The target was small ribosomal subunit protein bS6 from the Patescibacteria group, a component of the bacterial ribosome. The binding site spanned a face of its beta sheet, together with neighbouring loops and a helix.

Target sequence, which may be one domain of the protein: MAKHGFYAKIKVTFMQYELVLVVKVGSDIAKASEAVKDLLEKTGYSIAVNEDWGKKKLAYPLKKQTEGHYLYFTIAGTVNPNLLHTKFKQDESILRMLVVRKEEEQNNNQIVK

Starting binder, a helical minibinder of 80 residues: NRRRRIRLRILIIMANFLESNDDEKMLRKFNRMSPKARKSFKRAVKRQVVKQLADEGVSEEEALSLFEEMFDAMVEAFEQ

Predicted complex (target, then binder):
Amino acid sequence: MAKHGFYAKIKVTFMQYELVLVVKVGSDIAKASEAVKDLLEKTGYSIAVNEDWGKKKLAYPLKKQTEGHYLYFTIAGTVNPNLLHTKFKQDESILRMLVVRKEEEQNNNQIVK
Amino acid sequence: NRRRRIRLRILIIMANFLESNDDEKMLRKFNRMSPKARKSFKRAVKRQVVKQLADEGVSEEEALSLFEEMFDAMVEAFEQ
Repeated sequence: MAKHGFYAKIKVTFMQYELVLVVKVGSDIAKASEAVKDLLEKTGYSIAVNEDWGKKKLAYPLKKQTEGHYLYFTIAGTVNPNLLHTKFKQDESILRMLVVRKEEEQNNNQIVK
Repeated sequence: NRRRRIRLRILIIMANFLESNDDEKMLRKFNRMSPKARKSFKRAVKRQVVKQLADEGVSEEEALSLFEEMFDAMVEAFEQ
């Protein structure tokens, strides 16, 4: 159906994102991580990478916390991750969420078989 | 992979620097901000990234190139 003139009408595209979550120190990190994974999968994301980056000092206090526990995910899907901000704000143990769209980094290497 | 390590450091710096609600609102509306406001906000984030990466031995040129790419990608994630 779509030609050059209609390509812009196709809004559903598979996208990759990097997600950083800052979790309140003293929280059950394993439980928080599992809750995040469950939410991501229910929303329609697949999870390619999950890393625990440990505690780090915050540049500014958040909710009177001076440290946070950093979790990292690489996720993929067709849903705009802005929708996750509302859901994660309901969890008081999550201090911050940062999302960065992951673009293709190695176009030559990915094309070569 | 050096490039991946630097990118991850930038993610940490940006996540550490950005305040939660106010910066999120600014990122969602970044493309609608005045050119002066956009430049000021981006410059503040850039300064932290360049400074911290310089302390880790990353050249200013390399830090700026990756920052530009990643900042744009961050704004794109907050589109709409």

The binder's first helix lay across target residues Val20, Trp53, Tyr72 and Leu98 and reached the loop carrying target Tyr60. Its second helix approached target Lys89, and its fourth ran beside the target strand from Leu98 to Arg101. Each new design was made from the current lead, the best design up to that point. All structures and binding effects described here were computed, not measured in a laboratory.

L8R made the binder much stickier toward the target in the prediction and became the current lead. In the first helix, Leu8 had rested against target Trp53 and Tyr72, whereas Arg8 kept only Trp53. Binder Leu11 also gained contact with that tryptophan. Arginine can lie against an aromatic ring while leaving its charge near water, which may suit this spot, though the contacts do not explain so large a gain.

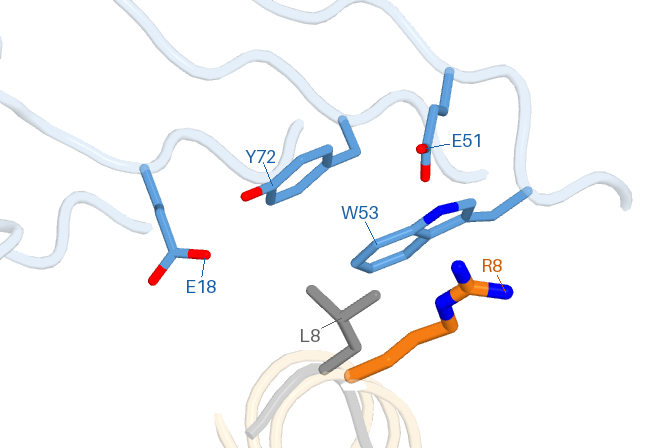
L8R, with the old side chain in gray, the new one in orange and target Glu18, Glu51, Trp53 and Tyr72 in blue. Dashes in these pictures mark polar contacts in a single prediction; the text counts only contacts that most of the models share.

With A73G, predicted affinity improved, and the substitution was carried forward. This fourth-helix position made a backbone-to-backbone hydrogen bond with target Arg101 both before and after. In the loop following the binder's first helix, Glu19 gained a hydrogen bond to target Tyr60, and Ser20 gained one to target Arg96. Removing the methyl group may have let the binder settle more comfortably against the strand.

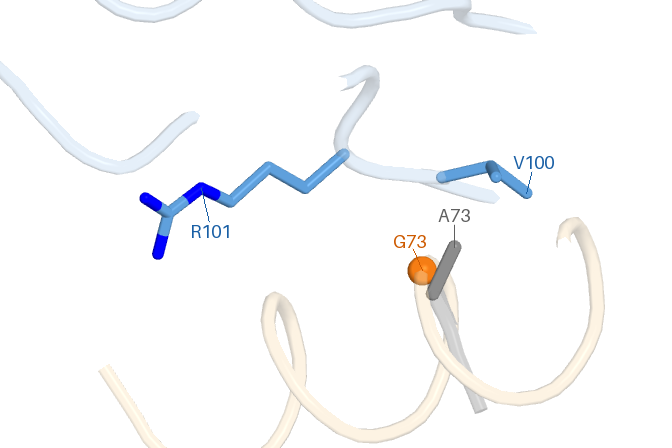
A73G beside target Val100 and Arg101.

For R8L+I12K+L27P, modelled binding went sharply downward, and the design was dropped. Leu8 regained target Tyr72 but undid an earlier favorable change. Ile12 had nestled among target Trp53, Lys56 and Tyr70; lysine kept Trp53 but brought a positive charge near Lys56. In the second helix, Leu27 had leaned on target Asn82 and His85, while proline, a poor helix former, only grazed the surface. Any of these could have contributed.

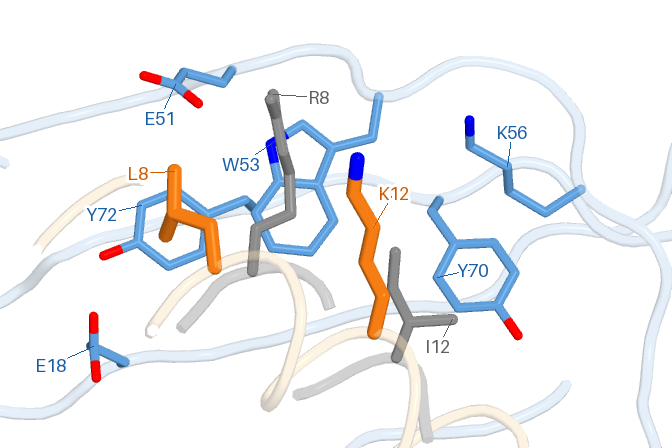
R8L+I12K with target Trp53, Lys56, Tyr70 and Tyr72.

Consider A15M. Relative to the current lead, predicted affinity was essentially neither raised nor lowered, so alanine stayed. Near the end of the first helix, Ala15 had touched target Leu98 and made a backbone hydrogen bond to target Arg96. Methionine spread across target Val20, Val22, Arg96, Met97 and Leu98 but lost that bond. The extra packing may simply have offset the losses here and around target Tyr60.

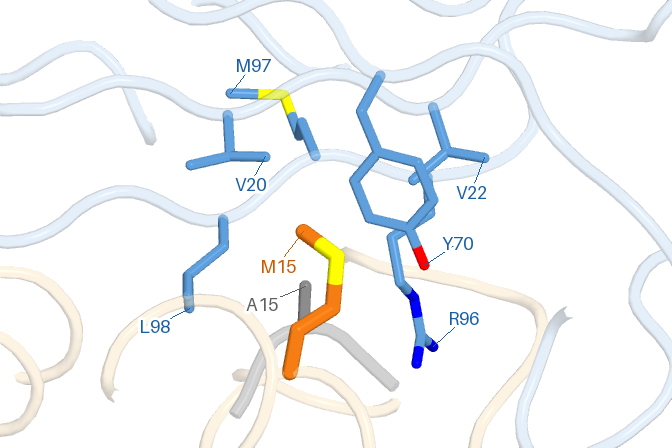
A15M among target Val20, Val22, Arg96, Met97 and Leu98.

L11N+E19I+E76V left the modelled binder less sticky and was not kept. Leu11 had filled a largely hydrophobic patch of the sheet. Asparagine hydrogen-bonded to target Glu18 but gave up target Tyr72 and Val100. Ile19 lost the glutamate's hydrogen bond to target Tyr60, and Val76 traded a salt bridge with target Arg101 for contacts around target His85 and Val99. The whole binder also shifted, making the cause hard to assign.

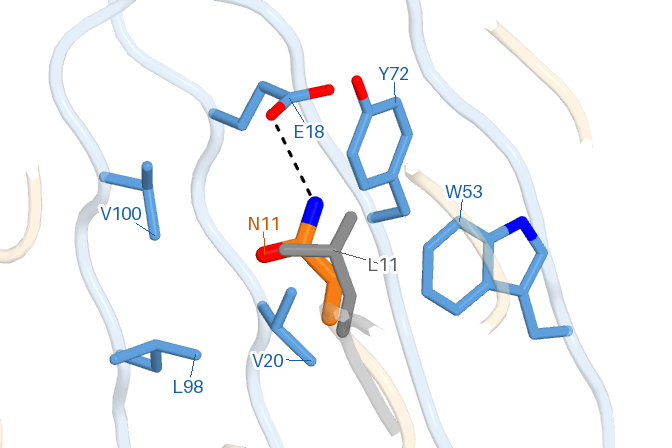
L11N facing target Glu18, Val20, Trp53, Tyr72 and Val100.

Predicted affinity was compromised by G73R, so glycine remained. Arginine preserved the backbone bond to target Arg101 and added a salt bridge to target Glu103, but it also set its positive charge beside Arg101. Since alanine had also fared worse than glycine, the simplest inference is that this position favors having no side chain, with repulsion a possible added cost.

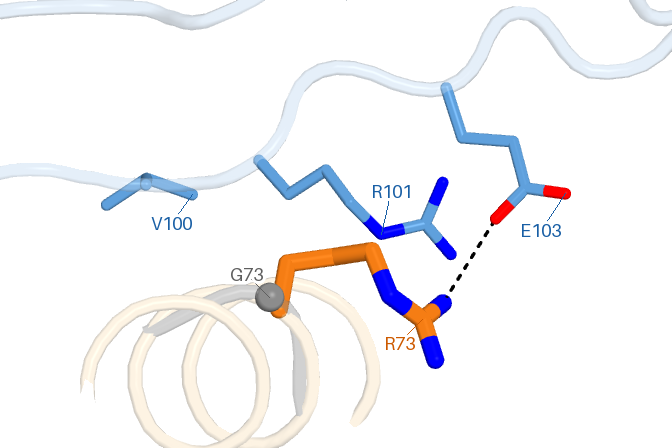
G73R next to target Val100, Arg101 and Glu103.

The computed direction of binding for E24R+M74F+Q80D was downward, and the current lead stood. In the second helix, Glu24 had formed a hydrogen bond with target Thr86 and a salt bridge with target Lys89; arginine lost both. Phe74 contacted target Leu98 as methionine had. At the binder's tail, Asp80 lost a hydrogen bond to target Tyr17 but paired with target Arg101. The charge reversal is a plausible cause, though it was not tested alone.

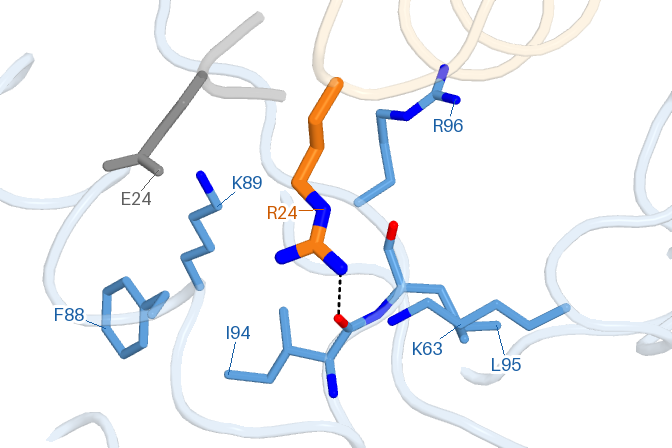
E24R near target Lys63, Lys89 and Arg96, with the old binder laid onto the new pose.

Take A77G. Expected affinity fell far below that of the current lead, and alanine was retained. In the fourth helix, Ala77 had set its methyl group against target Val99 while making backbone hydrogen bonds to target Asn80 and Asn82. Glycine kept only the bond to Asn82. That small methyl probably both filled space at the interface and steadied the helix.

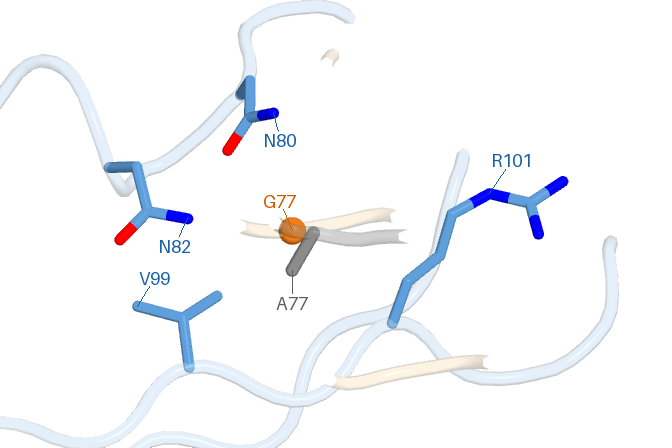
A77G with target Asn80, Asn82, Val99 and Arg101.

R4K rendered the binder less sticky in the prediction and was discarded. Near the start of the first helix, both arginine and lysine formed a salt bridge with target Glu51, so the local contacts do not explain the difference. Arginine's broader charged group may offer a better geometry for that pairing.

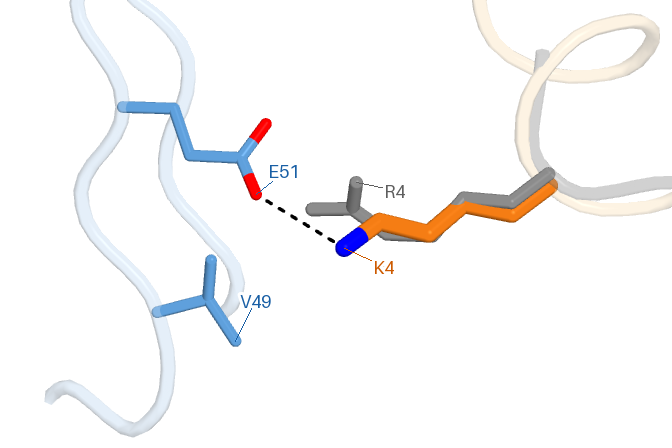
R4K beside target Val49 and Glu51.

Modelled affinity improved with F78M, which gave a new lead. Both phenylalanine and methionine, near the end of the fourth helix, merely brushed target Asn82. Elsewhere, binder Asn16 gained a hydrogen bond to the backbone of target Tyr60, and binder Asp23 gained one to target His85, while binder Glu19 lost its own to Tyr60. The benefit may therefore have come indirectly, through the way the binder sat.

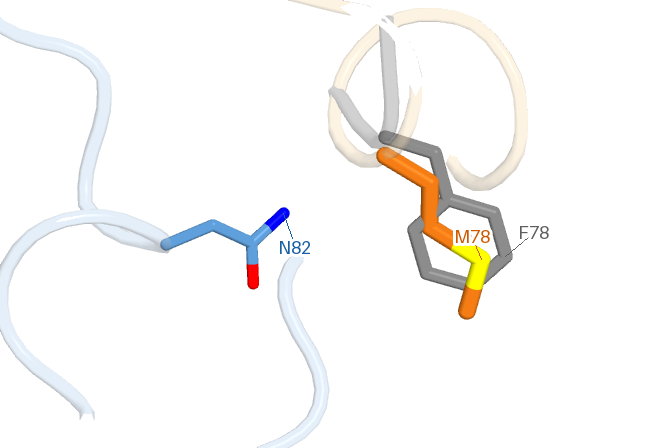
F78M near target Asn82.

E19Q moved predicted binding in no clear direction and was not adopted. In the current lead, loop residue Glu19 lay against target Tyr60. Glutamine kept that contact and added a backbone hydrogen bond to the tyrosine, while binder Asn16 lost its bond to the same residue. The trade looked roughly even, suggesting that a charge at position 19 mattered little.

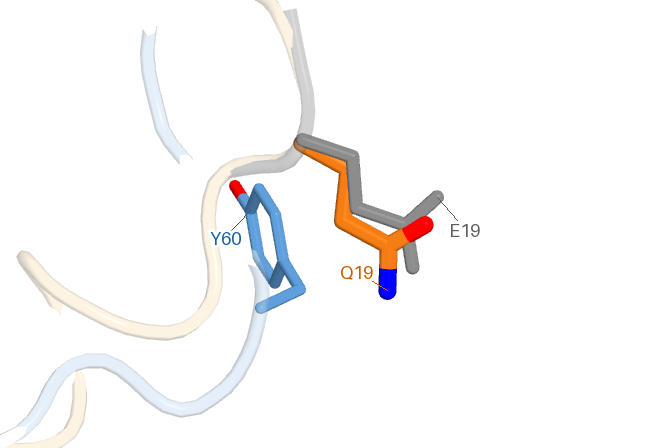
E19Q alongside target Tyr60.

Now consider A15M+N16A+E79A. Computed affinity was lowered relative to the current lead, which stayed in place. Met15 again covered more of the sheet and lost the backbone bond to target Arg96. Ala16 gave up asparagine's contact with target Leu58 and its hydrogen bonds to the backbone of target Ala59 and Tyr60. Binder position 79 had no lasting contact either way. Because A15M had been about neutral in an earlier lead, N16A is the likeliest suspect, though it was not isolated.

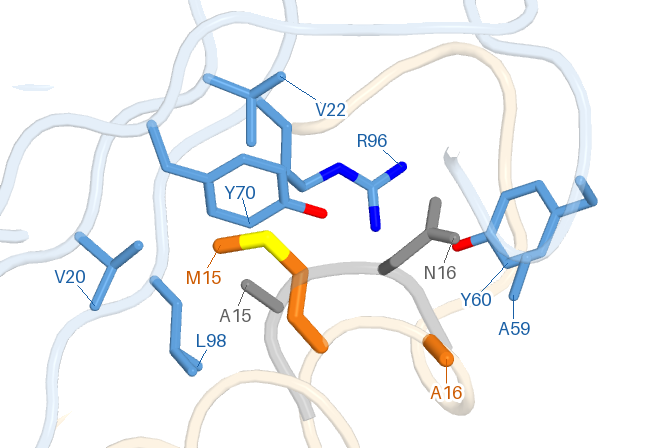
A15M+N16A with target Val20, Ala59, Tyr60, Arg96 and Leu98.

E24F was predicted to make the binder less sticky and was set aside. Glu24 had touched target Thr86 and paired with target Lys89, whereas phenylalanine lay against target His85 instead. An aromatic contact apparently could not replace the salt bridge, which fits the earlier decline in the design containing E24R.

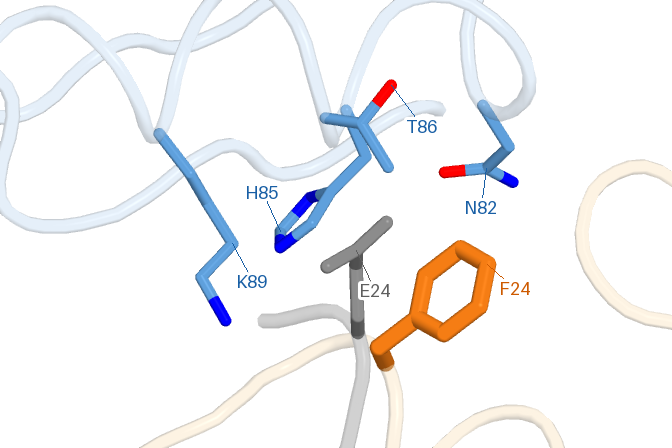
E24F facing target Asn82, His85, Thr86 and Lys89.

With L18Y+S20Y+E24N, expected affinity was compromised, and the current lead was unchanged. Binder Leu18 and Ser20 had each made a backbone hydrogen bond to target Arg96, and neither tyrosine preserved it. Asn24 lost touch with target Thr86 and Lys89. Bulky rings may have distorted the binder's loop, but their effect cannot be separated from the loss of the negative charge.

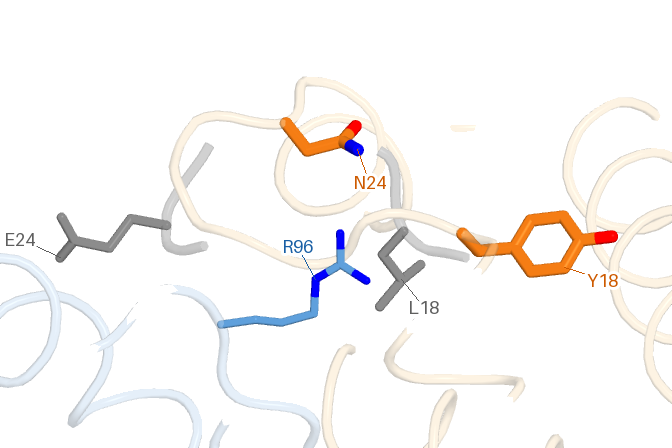
L18Y+E24N with target Arg96, the old binder overlaid on the new pose.

N16F sent modelled binding steeply downward, so asparagine was kept. Phenylalanine rested against target Leu58 and Ala59, but its ring could not reproduce the hydrogen bonds to the backbone of target Ala59 and Tyr60. Bonds from binder Ala15 to target Arg96 and from binder Asn21 to target Lys63 also vanished. Together with the design containing N16A, this suggests that the target's loop favors a compact polar partner.

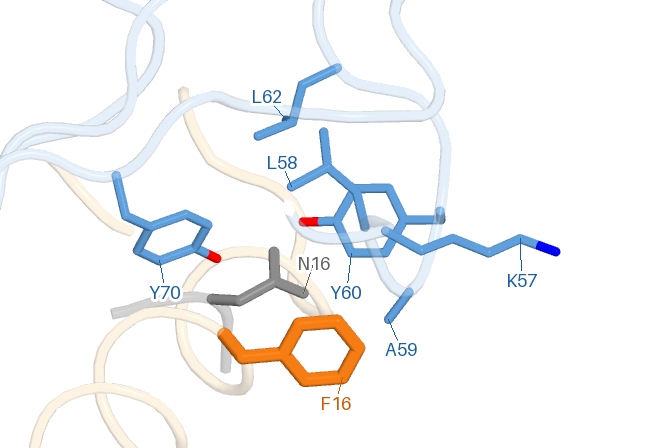
N16F beside target Leu58, Ala59, Tyr60 and Leu62.

Take S20N. Compared with the current lead, predicted affinity was lowered, and the design was dropped. Ser20 had made a backbone hydrogen bond to target Arg96, while asparagine bonded to the backbone of target Pro61 instead. Binder Asn16 and Asn21 lost their respective bonds to target Tyr60 and Lys63, so the new pairing may have drawn the loop out of a better arrangement.

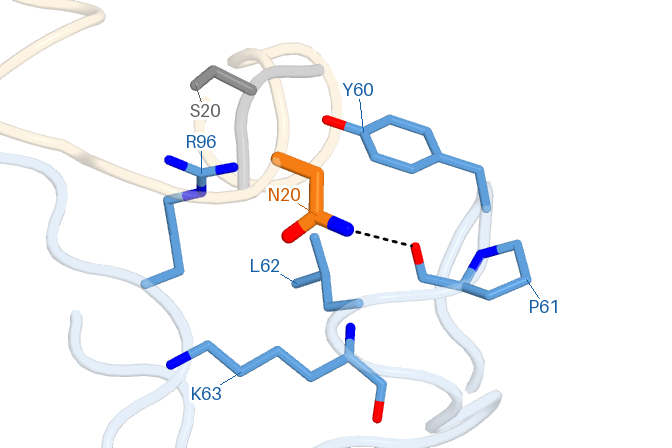
S20N among target Tyr60, Pro61, Lys63 and Arg96.

S20N+N21D+L66V made the modelled binder stickier and became the current lead. Here Asn20 kept the backbone bond to target Arg96. Asp21, like the asparagine before it, lay against target Lys63 and bonded to its backbone, and binder Asn16 gained packing against target Tyr60. Position 66, in the fourth helix, made no consistent target contact before or after. Since S20N alone had been unfavorable, one or both of its companions presumably made the difference, perhaps through aspartate's attraction to the nearby lysine.

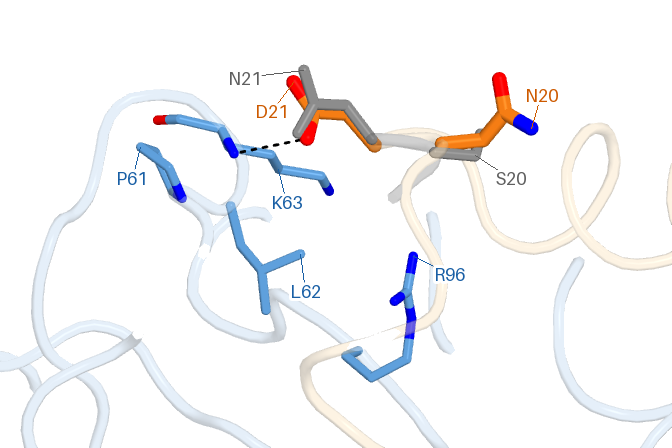
S20N+N21D with target Pro61, Leu62, Lys63 and Arg96.

That design was the best overall. It carried L8R+S20N+N21D+L66V+A73G+F78M, had a confidently modelled interface and was predicted to bind far better than the starting binder.

Its sequence: NRRRRIRRRILIIMANFLENDDDEKMLRKFNRMSPKARKSFKRAVKRQVVKQLADEGVSEEEALSVFEEMFDGMVEAMEQ

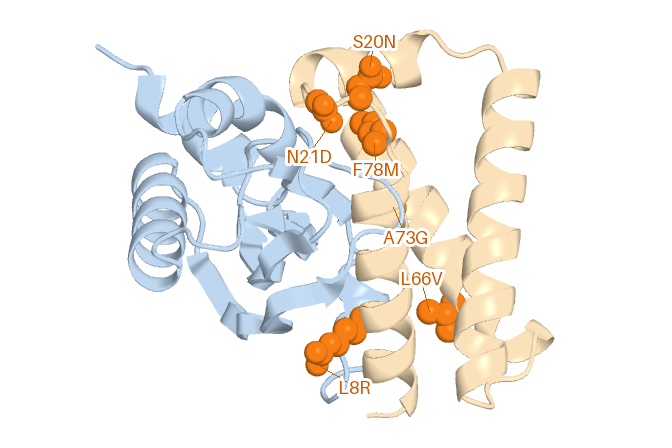
The whole final complex, with the target in pale blue, the binder in pale orange and side chains that differ from the start as orange spheres.

Against this target, the predictions favor a first helix that covers the sheet with nonpolar side chains: binder Leu11 and Ile12 around target Trp53, and binder Met14 and Ala15 at target Leu98. Arginine was preferred to leucine at binder position 8 and to lysine at position 4, opposite target Glu51. Along the fourth helix they favor small residues of the appropriate size, with Gly73 beside target Arg101 and Ala77 against target Val99, and they prefer methionine to phenylalanine at position 78.

Around that core, they favor specific polar partners: binder Asn16 for the backbone of target Ala59 and Tyr60, a loop that stays bonded to target Arg96 and Lys63, and binder Glu24 for target Lys89. They disfavor replacing Asn16 or Glu24 with an aromatic ring, adding a side chain at position 73 or removing the methyl at position 77. Less certainly, because the evidence came from combined substitutions, they argue against a polar residue at 11, a positive charge at 12 or 24, bulky rings at 18 and 20, and proline in the second helix.